The target is a bacterial polymerase beta nucleotidyltransferase domain-containing protein.

Target sequence: MNLQQVDSILSKELTKANLKEYIVEQLSQEPEVEKVIIFGSFLKSNTPNDIDIAIFQNSCQTYLALALKYRKLLRPLYSFFPIDVIPLRLDAQGSFINEIKAGEVIYEK

Starting antibody Fv, with VH and VL each numbered sequentially: VH: QITLKESGPTLVKPTQTLTLTCTFSGFSSDDWLSVDSWIRQPPGKALEWLASISSFESKSYNPSLKSRLTVTKDTSKNQVVLTMTNMDPVDTATYYCARKEGINKYYWGQGTLVTVSS VL: DIQMTQSPSSLSTSVGDRVTITCRASQDTLDFFAWYQQKPGKAPKLLIYDISTLQSGVASRFSGSGSGTDFTFTISSLQPEDVATYFCQQHLGMLWTFGQGTKLEIK

Modelled complex:
């Protein structure tokens, strides 16, 4: 790994950190949001194609209503790349949930 | 505020490869999330998007030109580089680089005219 | 791929007149839609982003509207300095598409 490759990796990590901070700022304002986890290729790739965001929340709203709300809050980022938001109940279970929980917790109330 | 400047050859012969560099100078607090794009405009004609590269170095290309284009980014030099192979006289145009940062920051370079002729 | 069809291709009108330019996208742009002004020999200048939001420093006589695939750009009262070519643009994700442009002149 040469110096140029190291600089590129560090620049991408700083960009990811700023992006995570922005996501937390937008989502943590919503009172039902309890925990936010980023998972999938964003964490593992040097050139991620999208951001997968799991949002654990305690409201009575439908999956679609929450997904639309959270997508609207993060809308400015969509001009830069796709974002997948996945609203989840606090008691969600399953193999997909296990994959999500292995991701990075960026916010927890 | 930042300034963008395109640099590279102004005359290229048919079949040669064009390499253009966009150099960014100045300061912006929103540069952590950006898309840098190359756009060309033949004399008197419409703008044509060529390629884009993000802060993550994700890339996108105009599908009709994809096989001829490569875009790269060097954050240590504040540069974005476009390579376009197999140039032809129909590729004569003003080439612009542009950057979108955050919600509402858009910047364009002044453009550089590239003429392709024997 | 999203294609942009802009009309009219040219327009000649009088100072003080209302100018209307339309743009149709082949697919929903999810509101990532902008209007640019370009004067001869100059780079394009952003006037309006997110369909209807005026860029800082842009005169209030310029406005944009529309949704989905159909968009309209309006100059409420044409001024001599508005002679230029106008372009619509979509920028969903990292894929940019421009309209073919409308050349605006004063008779």
């Amino acid at each position: 790994m040469n110096l140029q490759q190291v600089d590129s990796i560090l620049s991408k990590e700083l960009t990811k950190a700023n992006l995570k901070e922005y996501i937390v700022e937008q989502l943590s304002q919503e009172p039902e949001v309890e925990k936010v986890i980023i998972f999938g290729s964003f964490l593992k790739s040097n050139t991620p194609n999208d951001i997968d965001i799991a949002i654990f929340q305690n409201s009575c709203q439908t999956y679609l209503a929450l997904a639309l709300k959270y997508r609207k809050l993060l809308r400015p980022l969509y001009s830069f790349f796709p974002i997948d938001v996945i609203p989840l109940r606090l008691d969600a279970q399953g193999s997909f949930i296990n994959e999500i929980k292995a991701g990075e917790v960026i916010y927890e109330k | 505020q930042i300034t963008l400047k395109e640099s590279g050859p102004t005359l290229v012969k048919p079949t040669q490869t064009l390499t253009l560099t966009c150099t960014f100078s100045g300061f912006s607090s929103d540069d952590w999330l950006s898309v840098d794009s190359w756009i060309r405009q033949p004399p008197g004609k419409a703008l044509e998007w060529l390629a884009s590269i993000s802060s993550f170095e994700s890339k996108s290309y105009n599908p009709s030109l994809k096989s001829r284009l490569t875009v790269t980014k060097d954050t240590s030099k504040n540069q974005v580089v476009l390579t376009m192979t197999n140039m032809d006289p129909v590729d004569t145009a003003t080439y612009y680089c542009a950057r979108k940062e955050g919600i509402n920051k858009y910047y364009w370079g002044q453009g550089t005219l590239v003429t392709v002729s024997s | 791929d999203i294609q942009m069809t802009q009309s009219p291709s040219s327009l000649s009108t009088s100072v003080g007149d209302r100018v209307t330019i339309t743009c149709r996208a082949s697919q929903d742009t999810l509101d990532f839609f902008a209007w640019y002004q370009q004067k001869p020999g100059k780079a394009p200048k952003l006037l309006i982003y997110d369909i209807s939001t005026l860029q800082s420093g842009v005169a209030s006589r310029f406005s944009g509207s529309g949704s989905g695939t159909d968009f309209t750009f309006t100059i409420s009262s044409l001024q001599p300095e508005d002679v230029a070519t106008y372009f619509c643009q979509q920028h969903l994700g990292m894929l940019w598409t421009f309209g073919q442009g409308t050349k605006l002149e004063i008779k």

All complexes here are modeled, and the binding outcomes are predictions drawn from them, not measurements.

## Mutant 1

For the variant with VH F56P and VL D31S, the predicted strength of binding shrinks. CDR-H2 trades an aromatic ring for rigid proline, and CDR-L1 loses a negative charge. Neither this mutant nor the starting design docks reliably, so contacts cannot explain the result. The start remains the running best.

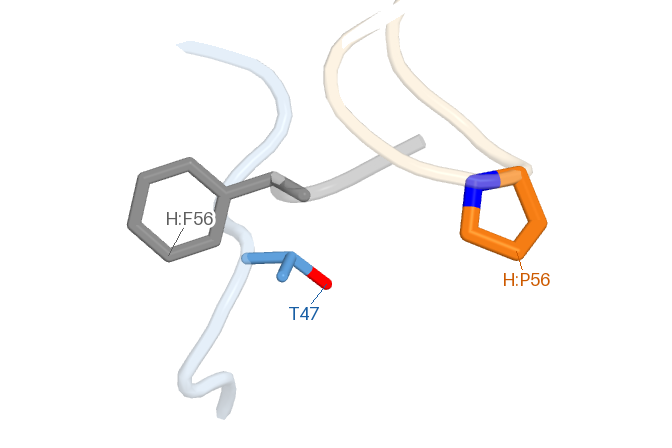
VH F56P near target Thr47, with the old side chain gray, the new one orange and the target blue. In every panel, a dashed line is a polar contact in that particular model; the discussion ignores those that don't recur across predictions.

## Mutant 2

Once VH S34D and F56Y are made, the modeled interaction is undermined. They add a carboxylate to CDR-H1 and a hydroxyl to the CDR-H2 ring, but the binding position stays uncertain. Both are dropped.

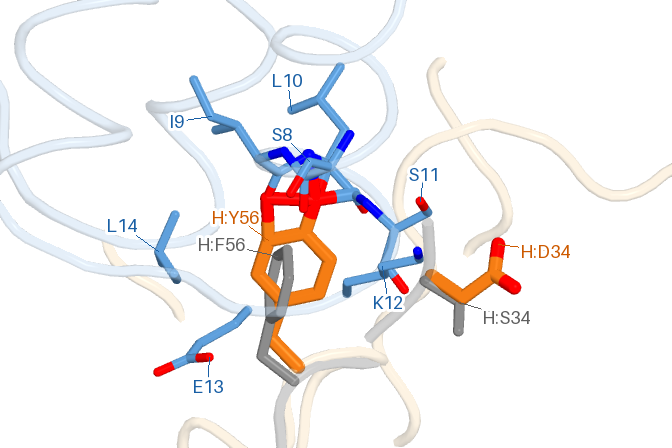
VH F56Y and S34D beside target residues Ser8 through Leu14.

## Mutant 3

The complex bearing VH L33F and G102A is predicted to be looser than with the running best. CDR-H1 gains an aromatic ring and CDR-H3 loses a flexible glycine, with no dependable contacts to show which matters.

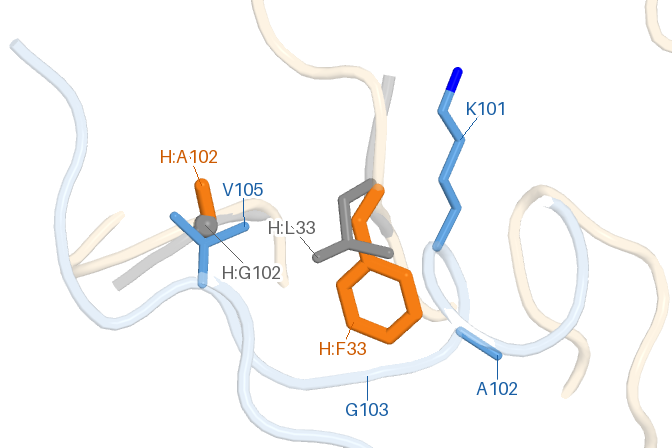
VH L33F and G102A with target Lys101, Ala102, Gly103 and Val105.

## Mutant 4

Relative to the running best, VH E57R makes the Fv a poorer predicted binder. It reverses a charge in CDR-H2. Repulsion from a basic target residue is conceivable, but the docking is too uncertain to establish it.

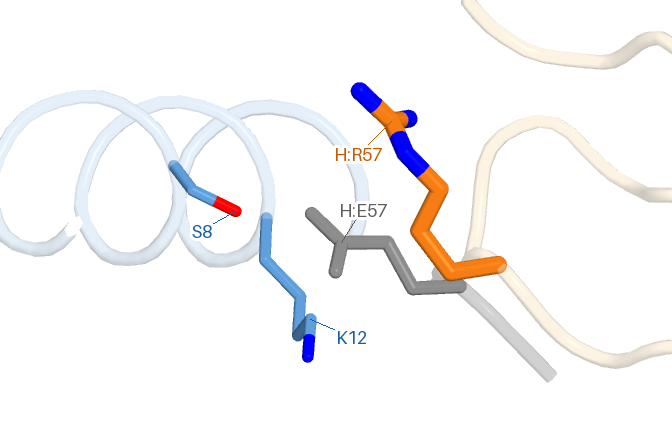
VH E57R with target Ser8 and Lys12.

## Mutant 5

For the VH L33Y variant, computed binding strength falls. This time an aromatic ring enters this CDR-H1 position alone, suggesting that leucine suits it better than the larger, more polar tyrosine. No trustworthy geometry shows why.

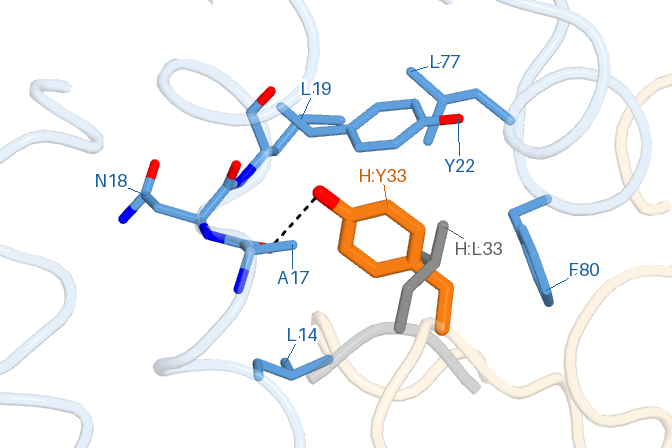
VH L33Y with target Leu14, Leu19, Tyr22, Leu77 and Phe80.

## Mutant 6

Once VH L33V and V35I are made, the predicted interaction weakens. Both CDR-H1 side chains stay aliphatic, one losing a carbon and the other gaining one. The Fv still finds no definite seat, leaving the loss unexplained.

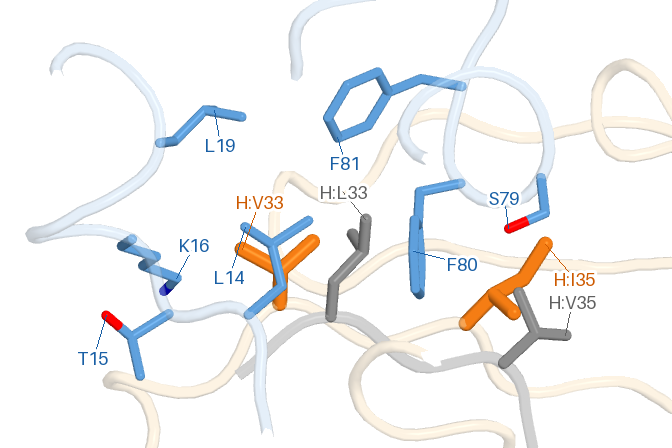
VH L33V and V35I with target Leu14, Leu19, Phe80 and Phe81.

## Mutant 7

With VH S34Y, F56W and E101I, the complex is expected to be looser than with the running best. Larger rings in CDR-H1 and CDR-H2, plus a hydrophobic replacement for an acid in CDR-H3, yield no convincing interface.

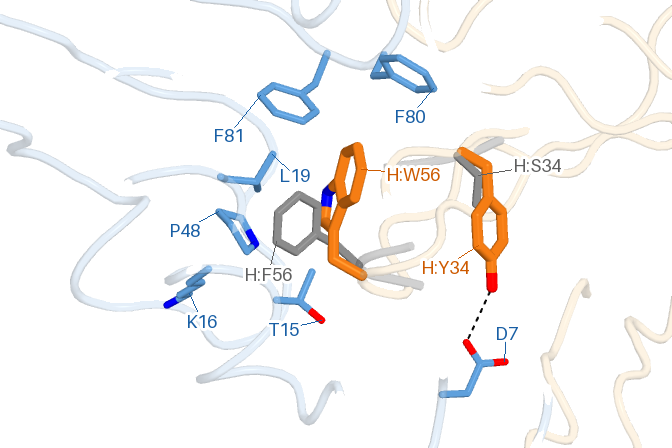
VH F56W and S34Y with target Lys16, Leu19, Pro48, Phe80 and Phe81.

## Mutant 8

Relative to the running best, VH E101M gives a poorer binder in the prediction. Here the CDR-H3 acid alone gives way to a nonpolar chain. There are again no reliable contacts to interpret, and the starting design stays.

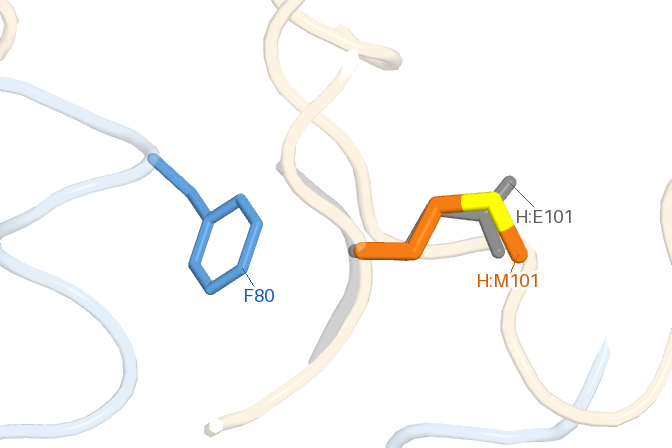
VH E101M near target Phe80.

## Mutant 9

For the VL F32L variant, the predicted strength of binding grows greatly. The Fv now adopts a well-defined position, with VL Leu32 in CDR-L1 resting against target Arg75 and Tyr78. Leucine can pack against both a tyrosine ring and the hydrocarbon stem of an arginine, and it plausibly fits where the larger, rigid phenyl ring does not. This mutant becomes the running best.

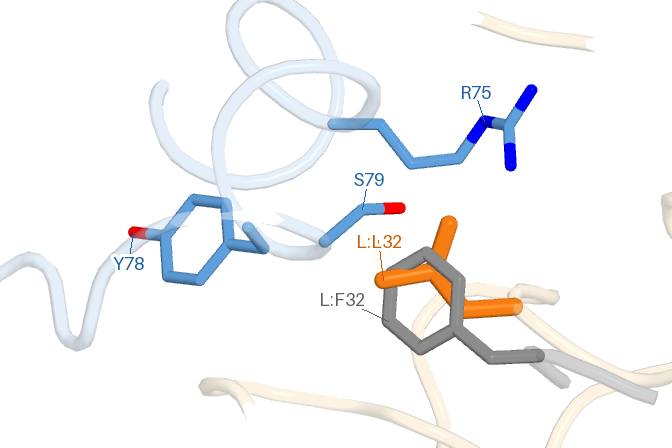
VL F32L with target Arg75, Tyr78 and Ser79.

## Mutant 10

Once VH L33I, VH S34K and VL L32D are made, the modeled interaction is severely undermined. In the running best, VH Leu33 lies against target Phe80 and Phe81, VH Ser34 grazes Phe80, and VL Leu32 covers target Arg75 and Tyr78. The mutant no longer docks reliably.

Placing charges against these largely nonpolar surfaces is probably costly, even with an arginine near the aspartate, though no single replacement can be blamed. None is kept.

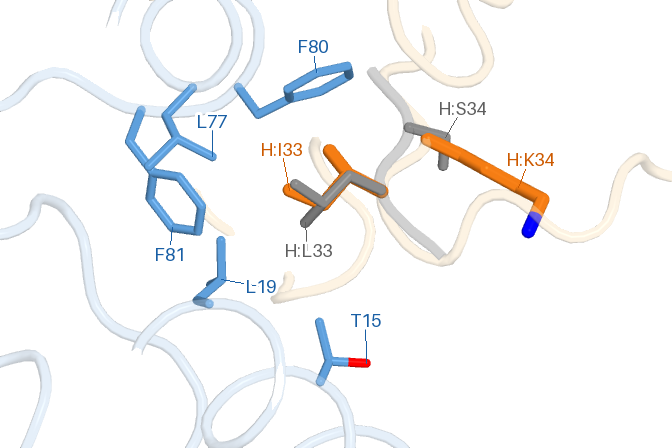
VH L33I and S34K, overlaid on the earlier complex, with target Leu19, Phe80 and Phe81.

## Mutant 11

The complex bearing VH G102H and VL L32I is predicted to be looser than with the running best. In CDR-H3, VH His102 only brushes target Phe80, as glycine does. VL Ile32 keeps target Tyr78 but loses Arg75, perhaps because isoleucine branches closer to the backbone. A new hydrogen bond from VH Lys100 to target Ser79 apparently does not compensate, and both replacements are dropped.

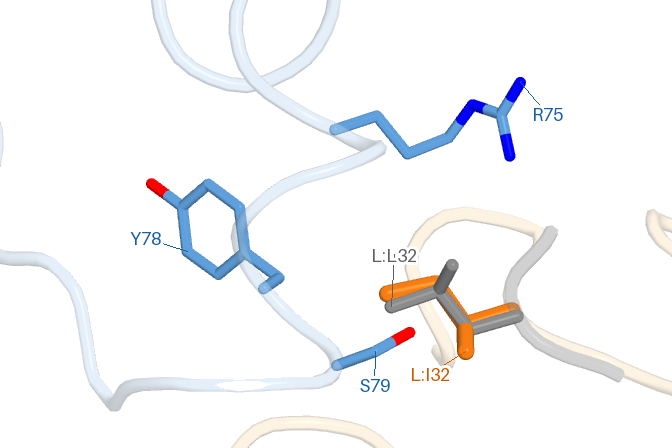
VL L32I with target Arg75, Tyr78 and Ser79.

## Mutant 12

Relative to the running best, VH K100L, VH G102L and VL G93N make the Fv a better predicted binder. In CDR-H3, VH Leu102 packs against target Val6, Leu10 and Phe80, where glycine hardly reaches Phe80. VH Leu100 gives up the lysine's packing against target Ser79 and only skims Ser79 and Phe80.

In CDR-L3, VL Asn93 retains the main-chain hydrogen bond with target Tyr78, adds packing against Tyr78 and Pro82, and hydrogen-bonds to the Ile83 backbone. Elsewhere, VL Met94 gains target Phe81 and Pro82, and VH Ser58 bonds to the backbone of target Asn49. Filling the space beside two glycines probably helps, but the credit belongs to the set, and all three carry forward.

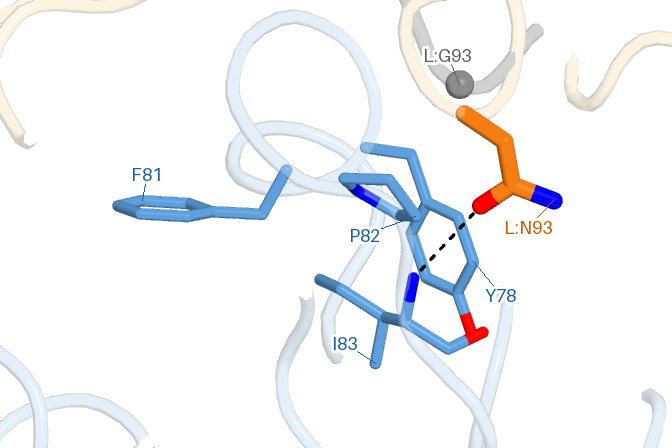
VL G93N with target Tyr78, Phe81, Pro82 and Ile83.

## Mutant 13

For the variant with VH W32N, F56H and L100Y, computed binding strength drops sharply. In CDR-H1, VH Trp32 lies against target Glu13 and Leu14, whereas asparagine merely grazes Asp7 and Ser11. VH His56 keeps target Leu14 and Phe81 and adds packing and a backbone hydrogen bond at Phe80, but loses Thr15, Lys16 and Leu19. VH Leu33 also loses target Phe81.

VH Tyr100 sits more fully against target Ser79 and Phe80, and VL Met94 gains a main-chain bond with target Tyr78. The lost hydrophobic packing seems to outweigh these gains, and the set is discarded.

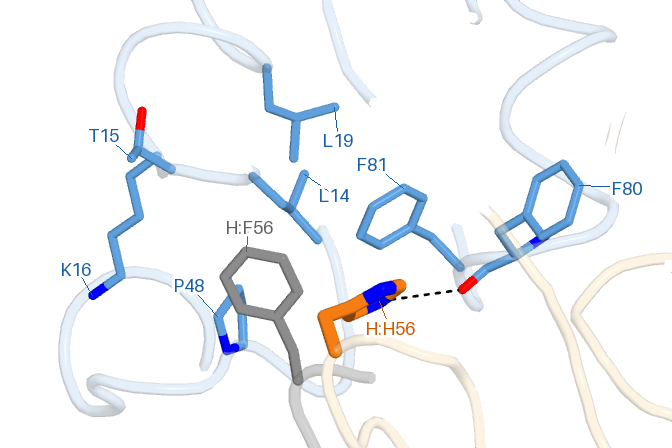
VH F56H with target Leu14, Thr15, Lys16, Leu19, Phe80 and Phe81.

## Mutant 14

Once VH F56L and VL M94R are made, the predicted interaction is strengthened. VH Leu56 keeps target Thr15, Lys16 and Phe81 while exchanging Leu14 and Leu19 for Lys12 and Pro48. VL Arg94 gives up methionine's packing against target Phe81 and Pro82, stays against Phe80, and hydrogen-bonds to the backbones of Asn49 and Phe80. Arginine plausibly suits this spot because its stem can pack while its tip reaches carbonyl oxygens.

Packing shifts elsewhere too. VH Trp32 gains target Tyr22, VH Glu57 moves from target Thr47 to Lys12, and framework VH Ser76 meets target Gln4. VH Ser58 loses its bond to target Asn49, and VL Leu30 loses target Arg71. The two replacements cannot be judged separately, and both are kept.

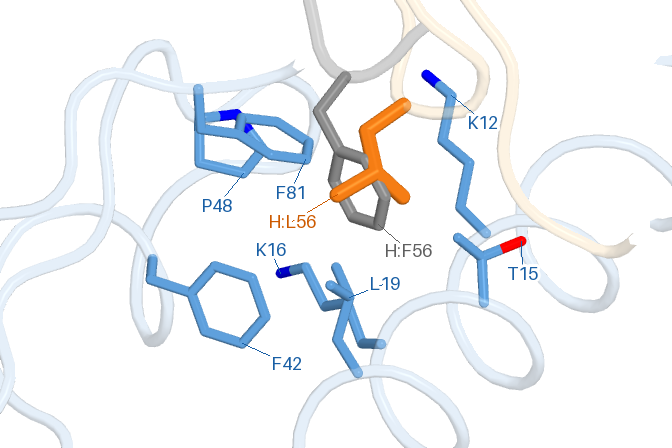
VH F56L with target Lys12, Thr15, Lys16, Pro48 and Phe81.

## Mutant 15

The complex bearing VH S54R is predicted to be far looser than with the running best. VH Ser54 in CDR-H2 lightly touches target Phe80 and Phe81, and with arginine the Fv loses its defined placement. There is probably no room for a long, charged side chain beside those rings. Serine stays.

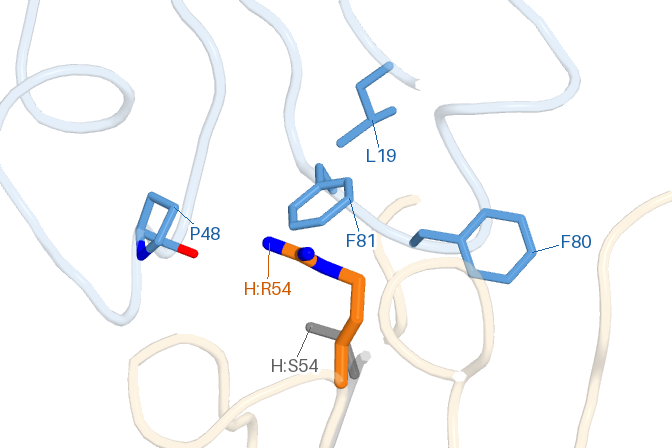
VH S54R, overlaid on the earlier complex, with target Leu19, Pro48, Phe80 and Phe81.

## What this target wants

The overall best is mutant 14, predicted to bind far better than the start. It carries VH F56L, K100L and G102L with VL F32L, G93N and M94R.

Final sequence: VH: QITLKESGPTLVKPTQTLTLTCTFSGFSSDDWLSVDSWIRQPPGKALEWLASISSLESKSYNPSLKSRLTVTKDTSKNQVVLTMTNMDPVDTATYYCARLELINKYYWGQGTLVTVSS VL: DIQMTQSPSSLSTSVGDRVTITCRASQDTLDLFAWYQQKPGKAPKLLIYDISTLQSGVASRFSGSGSGTDFTFTISSLQPEDVATYFCQQHLNRLWTFGQGTKLEIK

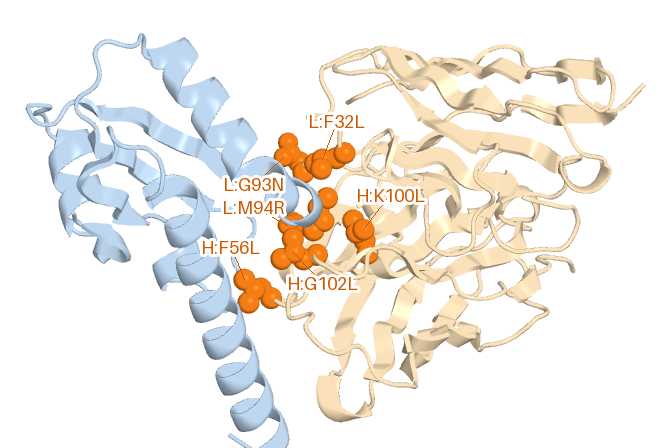
The final complex, with the target pale blue, the binder pale orange and side chains that differ from the start as orange spheres.

The predictions favor aliphatic packing around target Phe80 and Phe81, supplied by VH Leu33, Val35, Leu56, Leu100 and Leu102, with the large ring of VH Trp32 covering target Asn18, Leu19 and Tyr22. They also favor leucine at VL 32 against target Arg75 and Tyr78, the only gain traced to a single replacement. VL Leu30 and Leu92 help enclose that tyrosine.

Around this core, the favored design uses matched polar groups. VL Asn93, VL Arg94 and VH Ser58 hydrogen-bond to the target backbone, and VL His91 to target Ser79. Salt bridges join VH Glu57 to target Lys12 and VL Asp50 to target Arg75.

The predictions argue against phenylalanine at VL 32 and a bulky cation at VH 54, and, in the starting background, against VH L33Y, E57R and E101M. Adding charge at VH 34 or VL 32, or putting more polar residues at VH 32 and 56, also looks unfavorable, though that evidence comes only from combined replacements.